# Residue replacements in a minibinder against a DinB-like domain-containing protein

Target, a DinB-like domain-containing protein: MNTIDLIVLHFEEVRRRSIKLWTAIPEEKMDWRPDSEAMSCKEMIRHVVEAEFLYHHILLKQMNESSEESKNPYESKTFTTVTEELEFAKPYRAEFLTFIKSLNETDLTNIKIDRSDVGYIRELGDMLLRIAYHESVHTGQLLDYLRTAEVDRPLIWD

Starting minibinder, 94 residues: GAREVLERLRRRMRREAQRYPELGEPFEHFPEILEEIEEESGLTAESAAEAAEEYIRNLRRNGFPSSSIRLFRRLSERGVENLRLLERGLPPRD

Folding the sequences together gives this model.
């Protein structure tokens, strides 16, 4: 298993666990939030899948692998169910994993992603791992949401 | 004064960054921009609002999702409103 294969495995396992959690949230709790400034459960799920799409396309743009301005398909989409959201996200997820599989291991350290207009520059490998990290942190937050809301939580450490 | 309003904004931004880790560096960076404006020319409600709108464009350019942009807008608008209150001789609001 090379480094690229390991990164793909990590993304697959993070998403598998996220999906297990997301599908366990009762419909009546999808609008629940811990306070008025927090994302709700459904907003957090959208936030994760939308962020992955947007991050993917920023990486493509900075690597000159897309000359077109990418439209955000989530921007005007209404969240309905977790199942529907996942079906909508499926082709974009597949494209993202295909992109990762196309990388050479040297790309991970040699390509810099310039986000200095929002405060930082990172290596491509760091940016990829941060995308998975981002999803994992929100998985932890949703687990804590469910604990606070007294909703039974699935076993996702499997 | 304006520095006090800026410190309130910095604290709110930092608090939200603790909730949403992807917002840490970007939410620290924006108050630094406002600090520079205050030092160079004096921070006003108008210049803060202009900086916030430009920063929203930066966030979009860098692939931040709608939820993050809405949160940033809400927080920055609160800071801009406090600068307007200050300019009218009124106390800031939380």
């Amino acid at each position: 298993m090379n480094t690229i294969d390991l990164i793909v495995l990590h993304f697959e396992e993070v998403r598998r666990r996220s999906i297990k959690l997301w599908t366990a949230i009762p419909e009546e709790k999808m609008d629940w939030r811990p306070d008025s400034e927090a994302m709700s459960c459904k907003e957090m799920i959208r936030h994760v899948v939308e962020a992955e799409f947007l991050y993917h396309h920023i990486l493509l743009k900075q690597m000159n692998e897309s000359s077109e301005e990418s439209k955000n398909p989530y921007e005007s989409k209404t969240f309905t169910t977790v199942t529907e959201e996942l079906e909508f996200a499926k082709p974009y997820r597949a494209e993202f994993l295909t992109f990762i599989k196309s990388l050479n291991e040297t790309d991970l350290t040699n390509i810099k992603i310039d986000r200095s207009d929002v405060g930082y520059i990172r290596e491509l490998g760091d940016m990829l791992l941060r995308i998975a990290y981002h999803e994992s942190v929100h998985t932890g937050q949703l687990l804590d949401y469910l604990r606070t809301a007294e909703v039974d939580r699935p076993l996702i450490w499997d | 004064g304006a520095r006090e309003v800026l410190e309130r904004l910095r604290r709110r931004m930092r608090r939200e960054a603790q909730r949403y880790p992807e917002l840490g560096e970007p939410f620290e960076h924006f108050p630094e921009i406002l600090e520079e404006i205050e030092e160079e020319s004096g921070l006003t409600a108008e210049s803060a609002a202009e900086a916030a709108e430009e920063y929203i464009r930066n966030l979009r350019r860098n692939g931040f999702p709608s939820s993050s942009i809405r949160l940033f807008r809400r927080l920055s608008e609160r800071g801009v409103e406090n600068l307007r209150l200050l300019e009218r001789g009124l106390p800031p609001r939380d």

The site combined a helical surface of the target, including His47, Glu50, His134 and Val137, with loops spanning Asp35 to Met39 and Arg115 to Tyr120. The starting binder met the helical surface mainly through the beginnings of its helices 2 and 4, while helices 2 and 3 gathered around target Asp117 and Val118.

All structures and outcomes here were computed rather than measured, and real binding may differ. Each mutant was made from the baseline, the best design up to that point, and compared with it.

## 1. P26A/F27M/H29Y

With P26A/F27M/H29Y, all in helix 2, the predicted association with the target improved. Binder Pro26 had rested against target Val118 and Tyr120, whereas Ala26 only grazed Val118. Position 27 made no consistent contact before or after. Tyr29 lay against target Val118 and Gly119, as histidine had. Its larger ring may have covered the loop better, but this mutant alone could not assign credit. All three replacements entered the baseline.

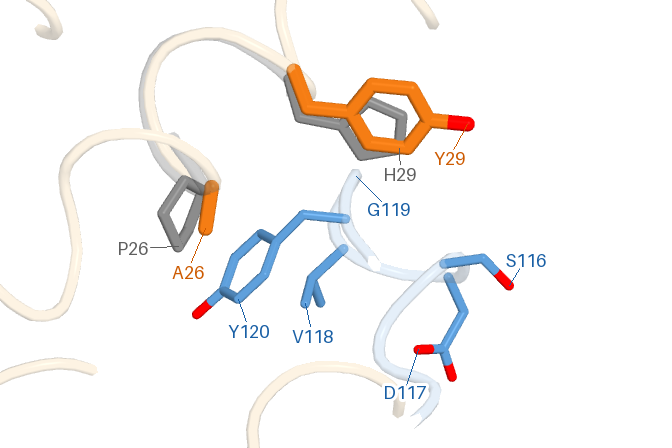
H29Y and P26A beside target residues Ser116 to Tyr120, with old side chains in gray, new ones in orange and target residues in blue. The close-ups each come from a single predicted structure, whose polar contacts are dashed; the discussion ignores those that don't recur across predictions.

## 2. N58R

With N58R in place, modelled binding was stronger than for the baseline. In binder helix 3, Asn58 had leaned on target Asp117 and hydrogen-bonded to its backbone, and arginine did the same. A longer, positively charged side chain plausibly suited this acidic spot, although it formed no salt bridge. N58R was carried forward.

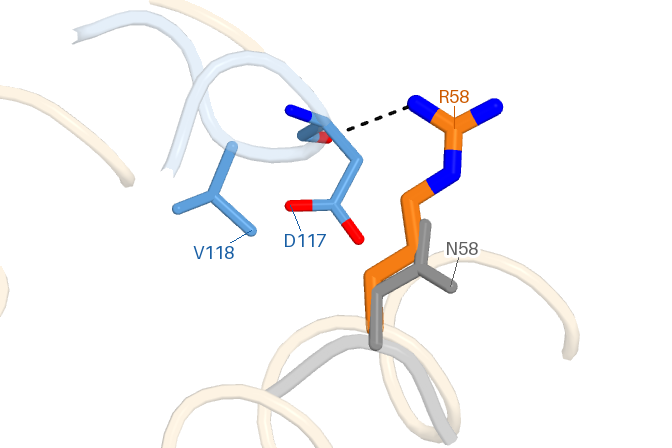
N58R beside target Asp117 and Val118.

## 3. R58G

Between the baseline and the R58G mutant, the better predicted binder was the baseline, by far. Glycine lost the hydrogen bond and only skimmed target Asp117 and Val118. Binder Tyr29 also lost touch with Asp117, and gains elsewhere, including contacts from binder Tyr55 and Leu59 to Val118, did not compensate. Besides removing a useful side chain, glycine may have loosened helix 3. Arg58 stayed.

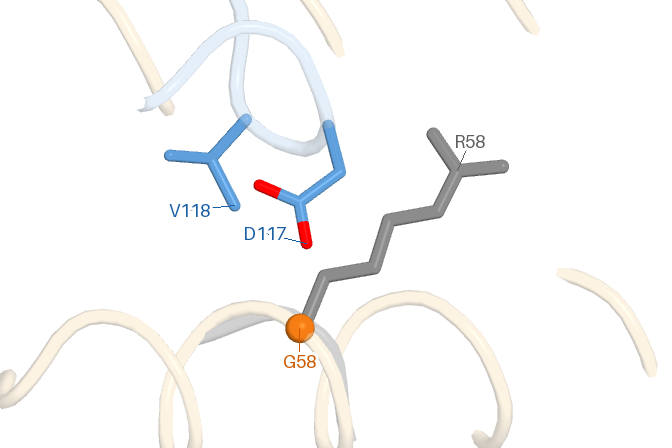
R58G with target Asp117 and Val118.

## 4. R58K

For R58K, the computed verdict on binding was unfavorable. Lysine kept the positive charge and still lay against target Asp117, but lacked the hydrogen bond to its backbone. Asparagine had offered the bond without the charge, and lysine the charge without the bond, suggesting that arginine benefited from supplying both. The baseline was unchanged.

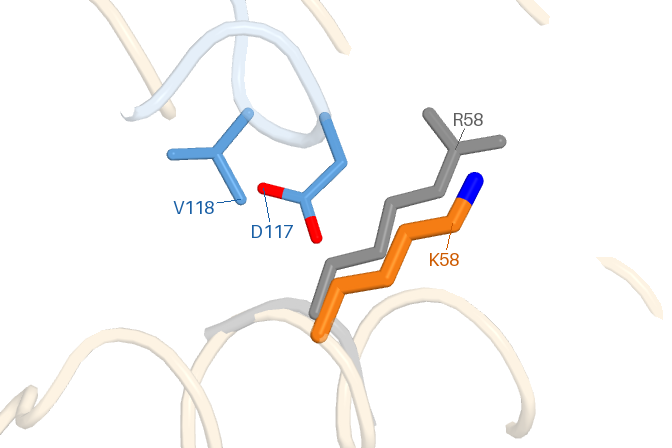
R58K next to target Asp117 and Val118.

## 5. Y29H

The Y29H mutant was expected to bind less tightly than the baseline. Binder Tyr29 by now covered target Asp117, Val118 and Gly119, while histidine reached only Val118 and Gly119. This reversion isolated one replacement from the first mutant and supported a contribution from tyrosine itself, probably through broader coverage of the loop. Tyr29 was retained.

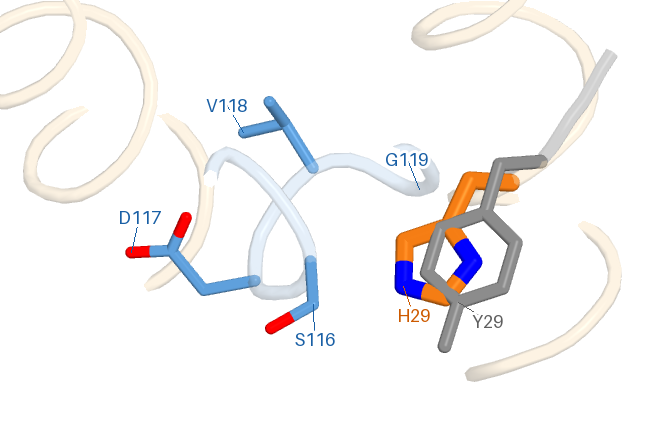
Y29H alongside target Ser116, Asp117, Val118 and Gly119.

## 6. Q18N/A26Y/N62M

With Q18N/A26Y/N62M, the modelled association deteriorated sharply. In helix 1, Asn18 lost the backbone hydrogen bond that Gln18 had made with target Gln141. Tyr26, much bulkier than alanine, pressed on target Val118 and hydrogen-bonded to the Asp117 backbone. In helix 3, Met62 merely rested against Asp117, giving up asparagine's hydrogen bonds with target Arg115 and Asp117.

The binder also shifted: its Arg15 gained a salt bridge to target Asp35, its Glu16 came near that same negative charge, and its Glu25 left target Tyr120 and Arg122. No single replacement could be blamed, and none was kept.

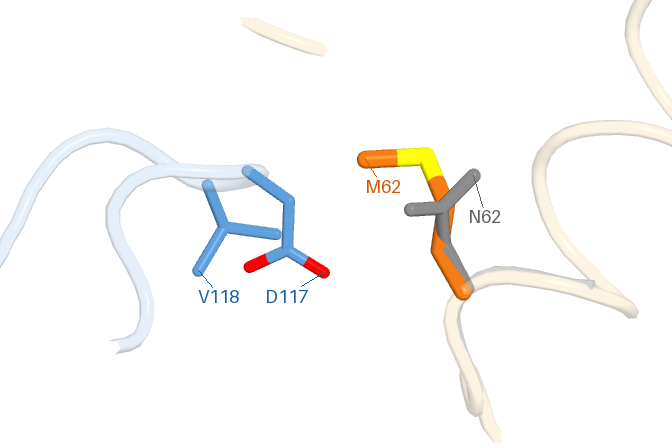
N62M near target Asp117 and Val118, with the old binder superimposed on the new pose.

## 7. E22T/Y29N/S68K

With E22T/Y29N/S68K in place, predicted binding was far weaker than for the baseline. Glu22, in binder helix 2, had hydrogen-bonded to target His47 and His134, Tyr29 had covered the Val118 loop, and Ser68 in helix 4 had brushed His47. The mutant could not be placed reliably, so its contacts were unknown. Losing the carboxylate, losing the ring or crowding in a lysine could each have mattered. The set was discarded.

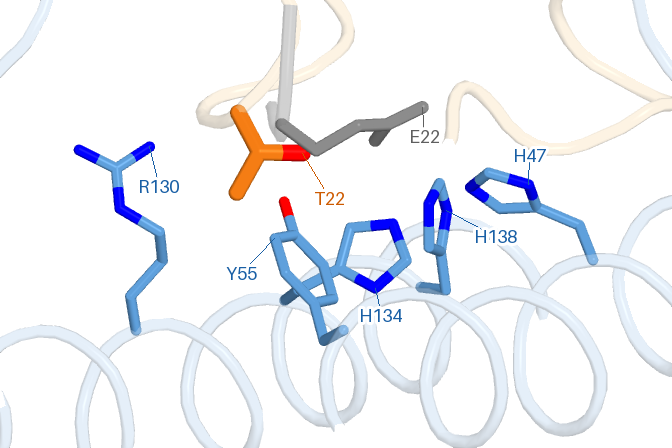
E22T among target His47, Tyr55, Arg130, His134 and His138.

## 8. Y29M

Of the baseline and the Y29M mutant, the baseline was predicted to bind better. Methionine touched target Asp117 and Val118 but missed Gly119. Binder Tyr55 also lost Val118, and binder Asn62 lost its hydrogen bond to Asp117, although binder Arg78 gained a salt bridge to target Glu37. A flexible chain may have supported the loop less well than a broad ring. Tyr29 remained.

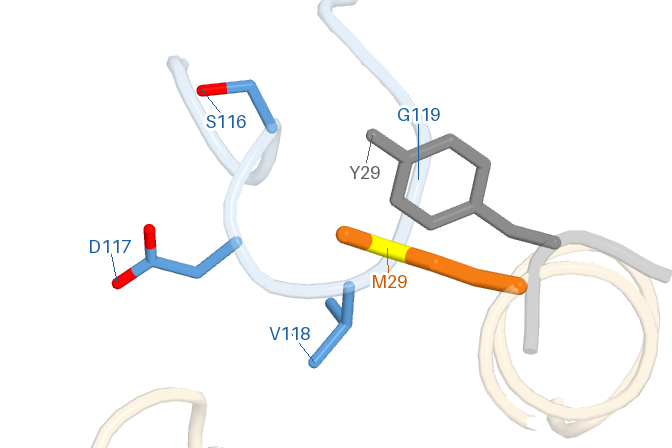
Y29M beside target residues Ser116 to Gly119.

## 9. P21T

For P21T, the binding prediction was unfavorable. Pro21, at the start of binder helix 2, had nestled against target His134, Val137 and His138; threonine met Tyr133 and Val137. Contacts from binder Tyr20 to target His47 and binder Phe64 to target Val118 also disappeared. Proline's compact ring probably both fitted this surface and steadied the start of the helix. It was kept.

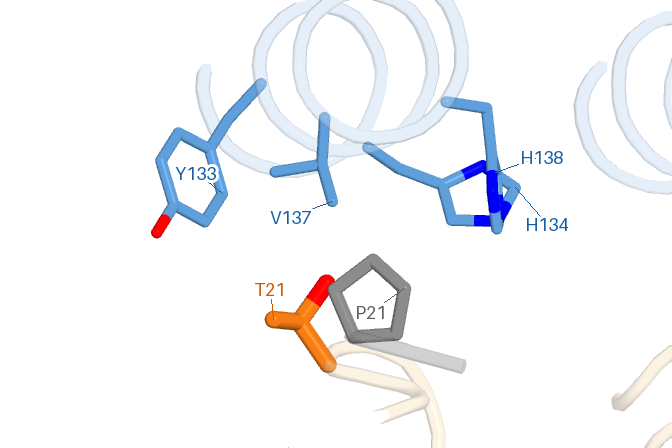
P21T against target Tyr133, His134, Val137 and His138.

## 10. Y20H

The Y20H mutant was expected to bind about as well as the baseline. Tyr20, in the loop before binder helix 2, had touched target Met39 and His47, while histidine kept only Met39. The His47 contact therefore seemed dispensable, with a smaller aromatic ring sufficient against the methionine. The baseline kept Tyr20.

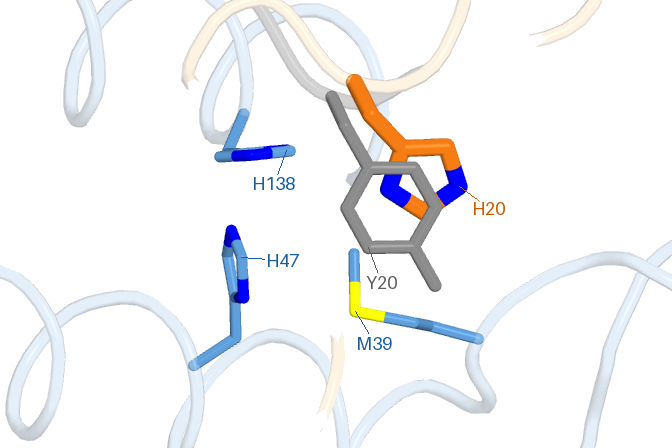
Y20H near target Met39, His47 and His138.

## 11. S67A

With S67A, the computed association improved. Ser67 in binder helix 4 had hydrogen-bonded to target His47, whereas alanine tucked against both Met39 and His47. Elsewhere, binder Arg78 gained a salt bridge to target Glu37, and binder Pro65 lost contact with target Glu50. A hydroxyl must shed water to enter an interface, and serine's hydrogen bond may not have repaid that cost. S67A joined the baseline.

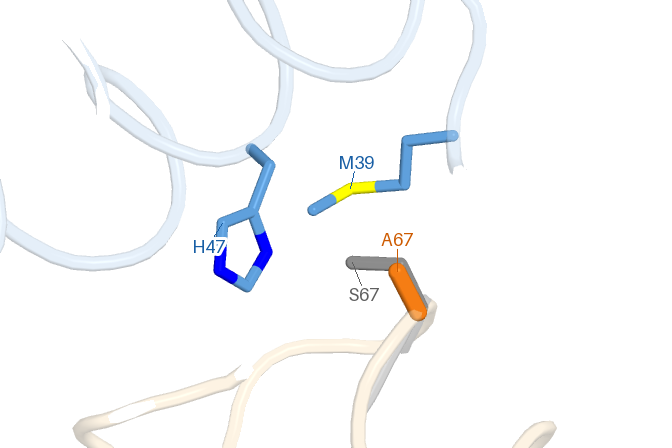
S67A beside target Met39 and His47.

## 12. S66T

With S66T in place, predicted binding was about the same as for the baseline. At the start of binder helix 4, threonine preserved serine's backbone and side-chain hydrogen bonds with target Glu50 and added some packing against it. The shared hydroxyl seemed to matter more than the extra methyl group. Ser66 stayed.

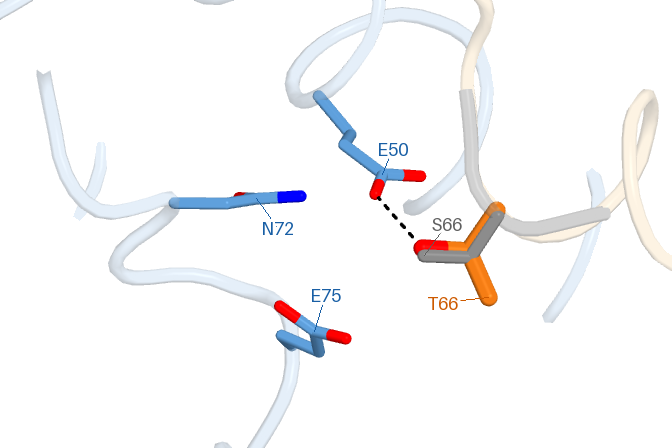
S66T with target Glu50, Asn72 and Glu75.

## 13. F64Q

Between the baseline and the F64Q mutant, the better modelled binder was the baseline. Phe64, in the loop before binder helix 4, had lain against target Arg115 and Val118. Glutamine made only glancing contact with target Leu54, Tyr55 and Arg115. Its polar amide was probably a poor substitute for an aromatic face beside valine and the long arginine side chain. Phe64 was retained.

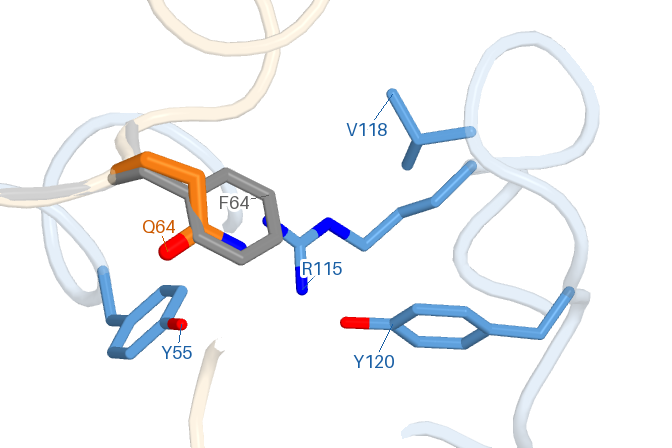
F64Q among target Tyr55, Arg115, Val118 and Tyr120.

## 14. Y20I

For Y20I, the predicted effect on binding was unfavorable. Isoleucine touched target Met39 just as tyrosine did, so local contacts did not explain the result. Farther away, binder Arg78 lost target Glu37 and binder Pro65 regained target Glu50. Since histidine had been tolerated, a flat ring may have suited this loop better than a branched side chain. Y20I was dropped.

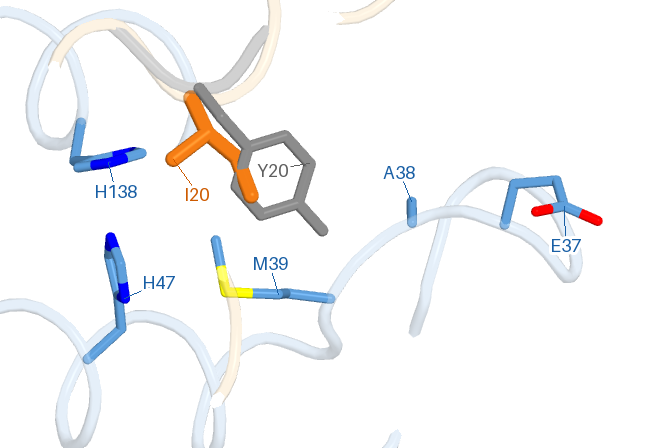
Y20I near target Glu37, Ala38, Met39, His47 and His138.

## 15. A26I

The A26I mutant was expected to bind less tightly than the baseline. Alanine had only grazed target Val118 and Tyr120, while isoleucine sat firmly against Val118. Binder Pro65 regained target Glu50, but binder Pro21 lost target His134. Extra bulk may have nudged helix 2, gaining a local contact at the expense of the wider fit. Ala26 remained.

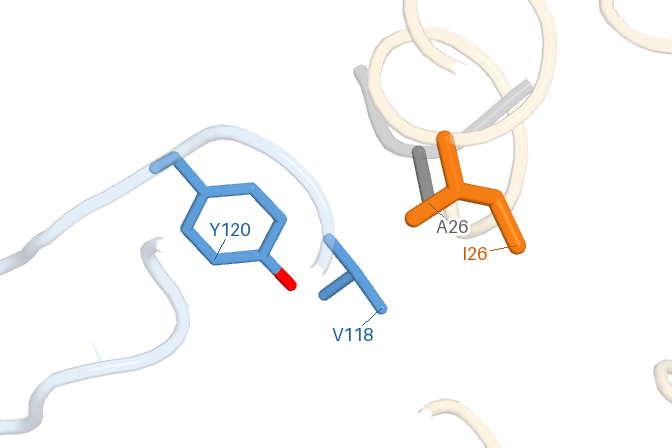
A26I beside target Val118 and Tyr120.

## 16. Y29T

With Y29T, the predicted association deteriorated. Threonine kept contact with target Val118 and Gly119 and added a hydrogen bond to the Val118 backbone, but no longer reached Asp117. Salt bridges from binder Glu25 to target Arg130 and binder Arg78 to target Glu37 were also lost. As with histidine and methionine, incomplete coverage of the loop was a plausible cause. Tyr29 stayed.

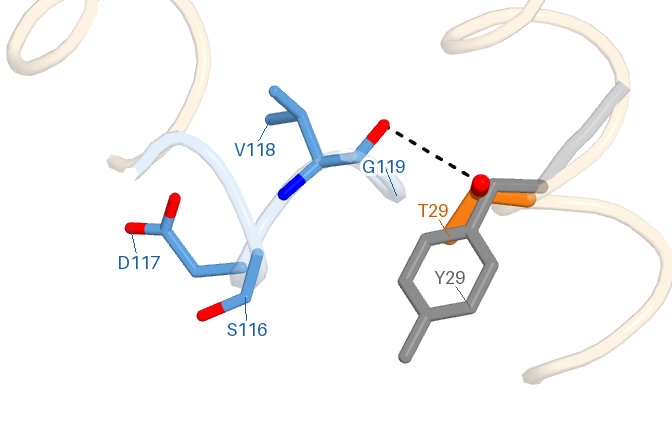
Y29T alongside target residues Ser116 to Gly119.

## 17. P21F/R61N/S66N

With P21F/R61N/S66N in place, modelled binding was much weaker than for the baseline. Binder Pro21 had fitted against target His134 and Val137, Arg61 in helix 3 had formed a salt bridge with target Asp117, and Ser66 had hydrogen-bonded to target Glu50. No trustworthy arrangement emerged for the mutant, leaving added bulk, lost charge and altered hydrogen bonding as possible causes that could not be separated. None was adopted.

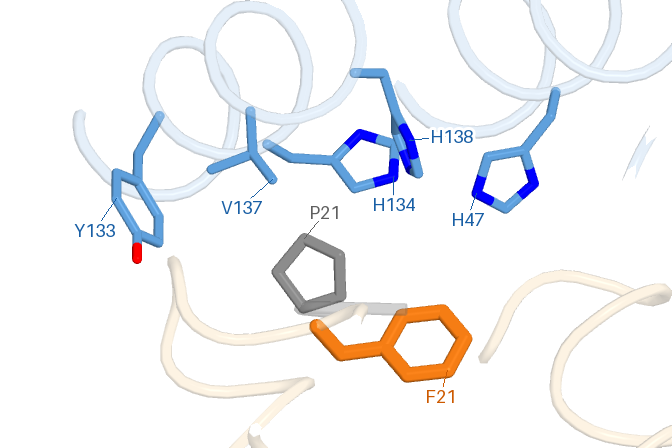
P21F near target His47, Tyr133, His134, Val137 and His138, with the mutant superimposed on the earlier design's pose.

## The final design

The best design carried P26A/F27M/H29Y/N58R/S67A and was predicted to bind far better than the starting binder, with a confidently modelled interface.

Final sequence: GAREVLERLRRRMRREAQRYPELGEAMEYFPEILEEIEEESGLTAESAAEAAEEYIRRLRRNGFPSASIRLFRRLSERGVENLRLLERGLPPRD

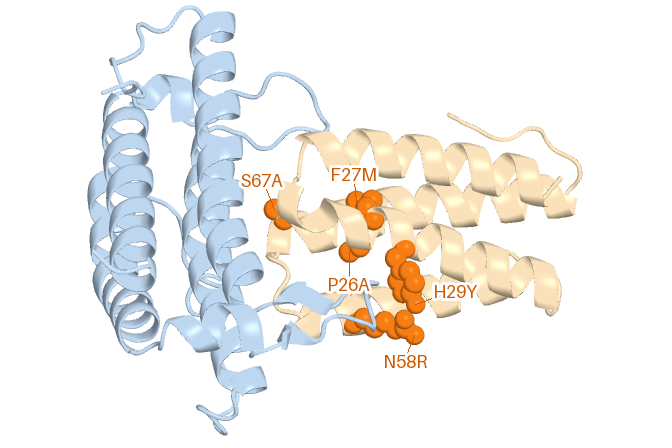
The final complex, with the target in pale blue, the binder in pale orange and side chains that differ from the start as orange spheres.

## What this target wants from a binder

Around the target's Arg115 to Tyr120 loop, the predictions favored broad aromatic side chains, tyrosine at binder position 29 and phenylalanine at 64, with arginine at 58 to meet Asp117 and its backbone. Small alanine was preferred to isoleucine at 26. Near the target's helices and Met39, they favored proline at 21, alanine at 67, an aromatic ring at 20, and either serine or threonine at 66 facing Glu50.

The modelled interface also retained polar links from binder Glu22 to target His47 and His134, Glu25 to target Arg122 and Arg130, Arg61 and Asn62 to target Asp117, Arg19 to target Asp35, and Arg78 to target Glu37, though none of these binder residues was replaced alone.

The predictions argued against glycine or lysine at 58, smaller side chains at 29, isoleucine at 20 or 26, threonine at 21 and glutamine at 64. They favored overall fit above any one added hydrogen bond or contact.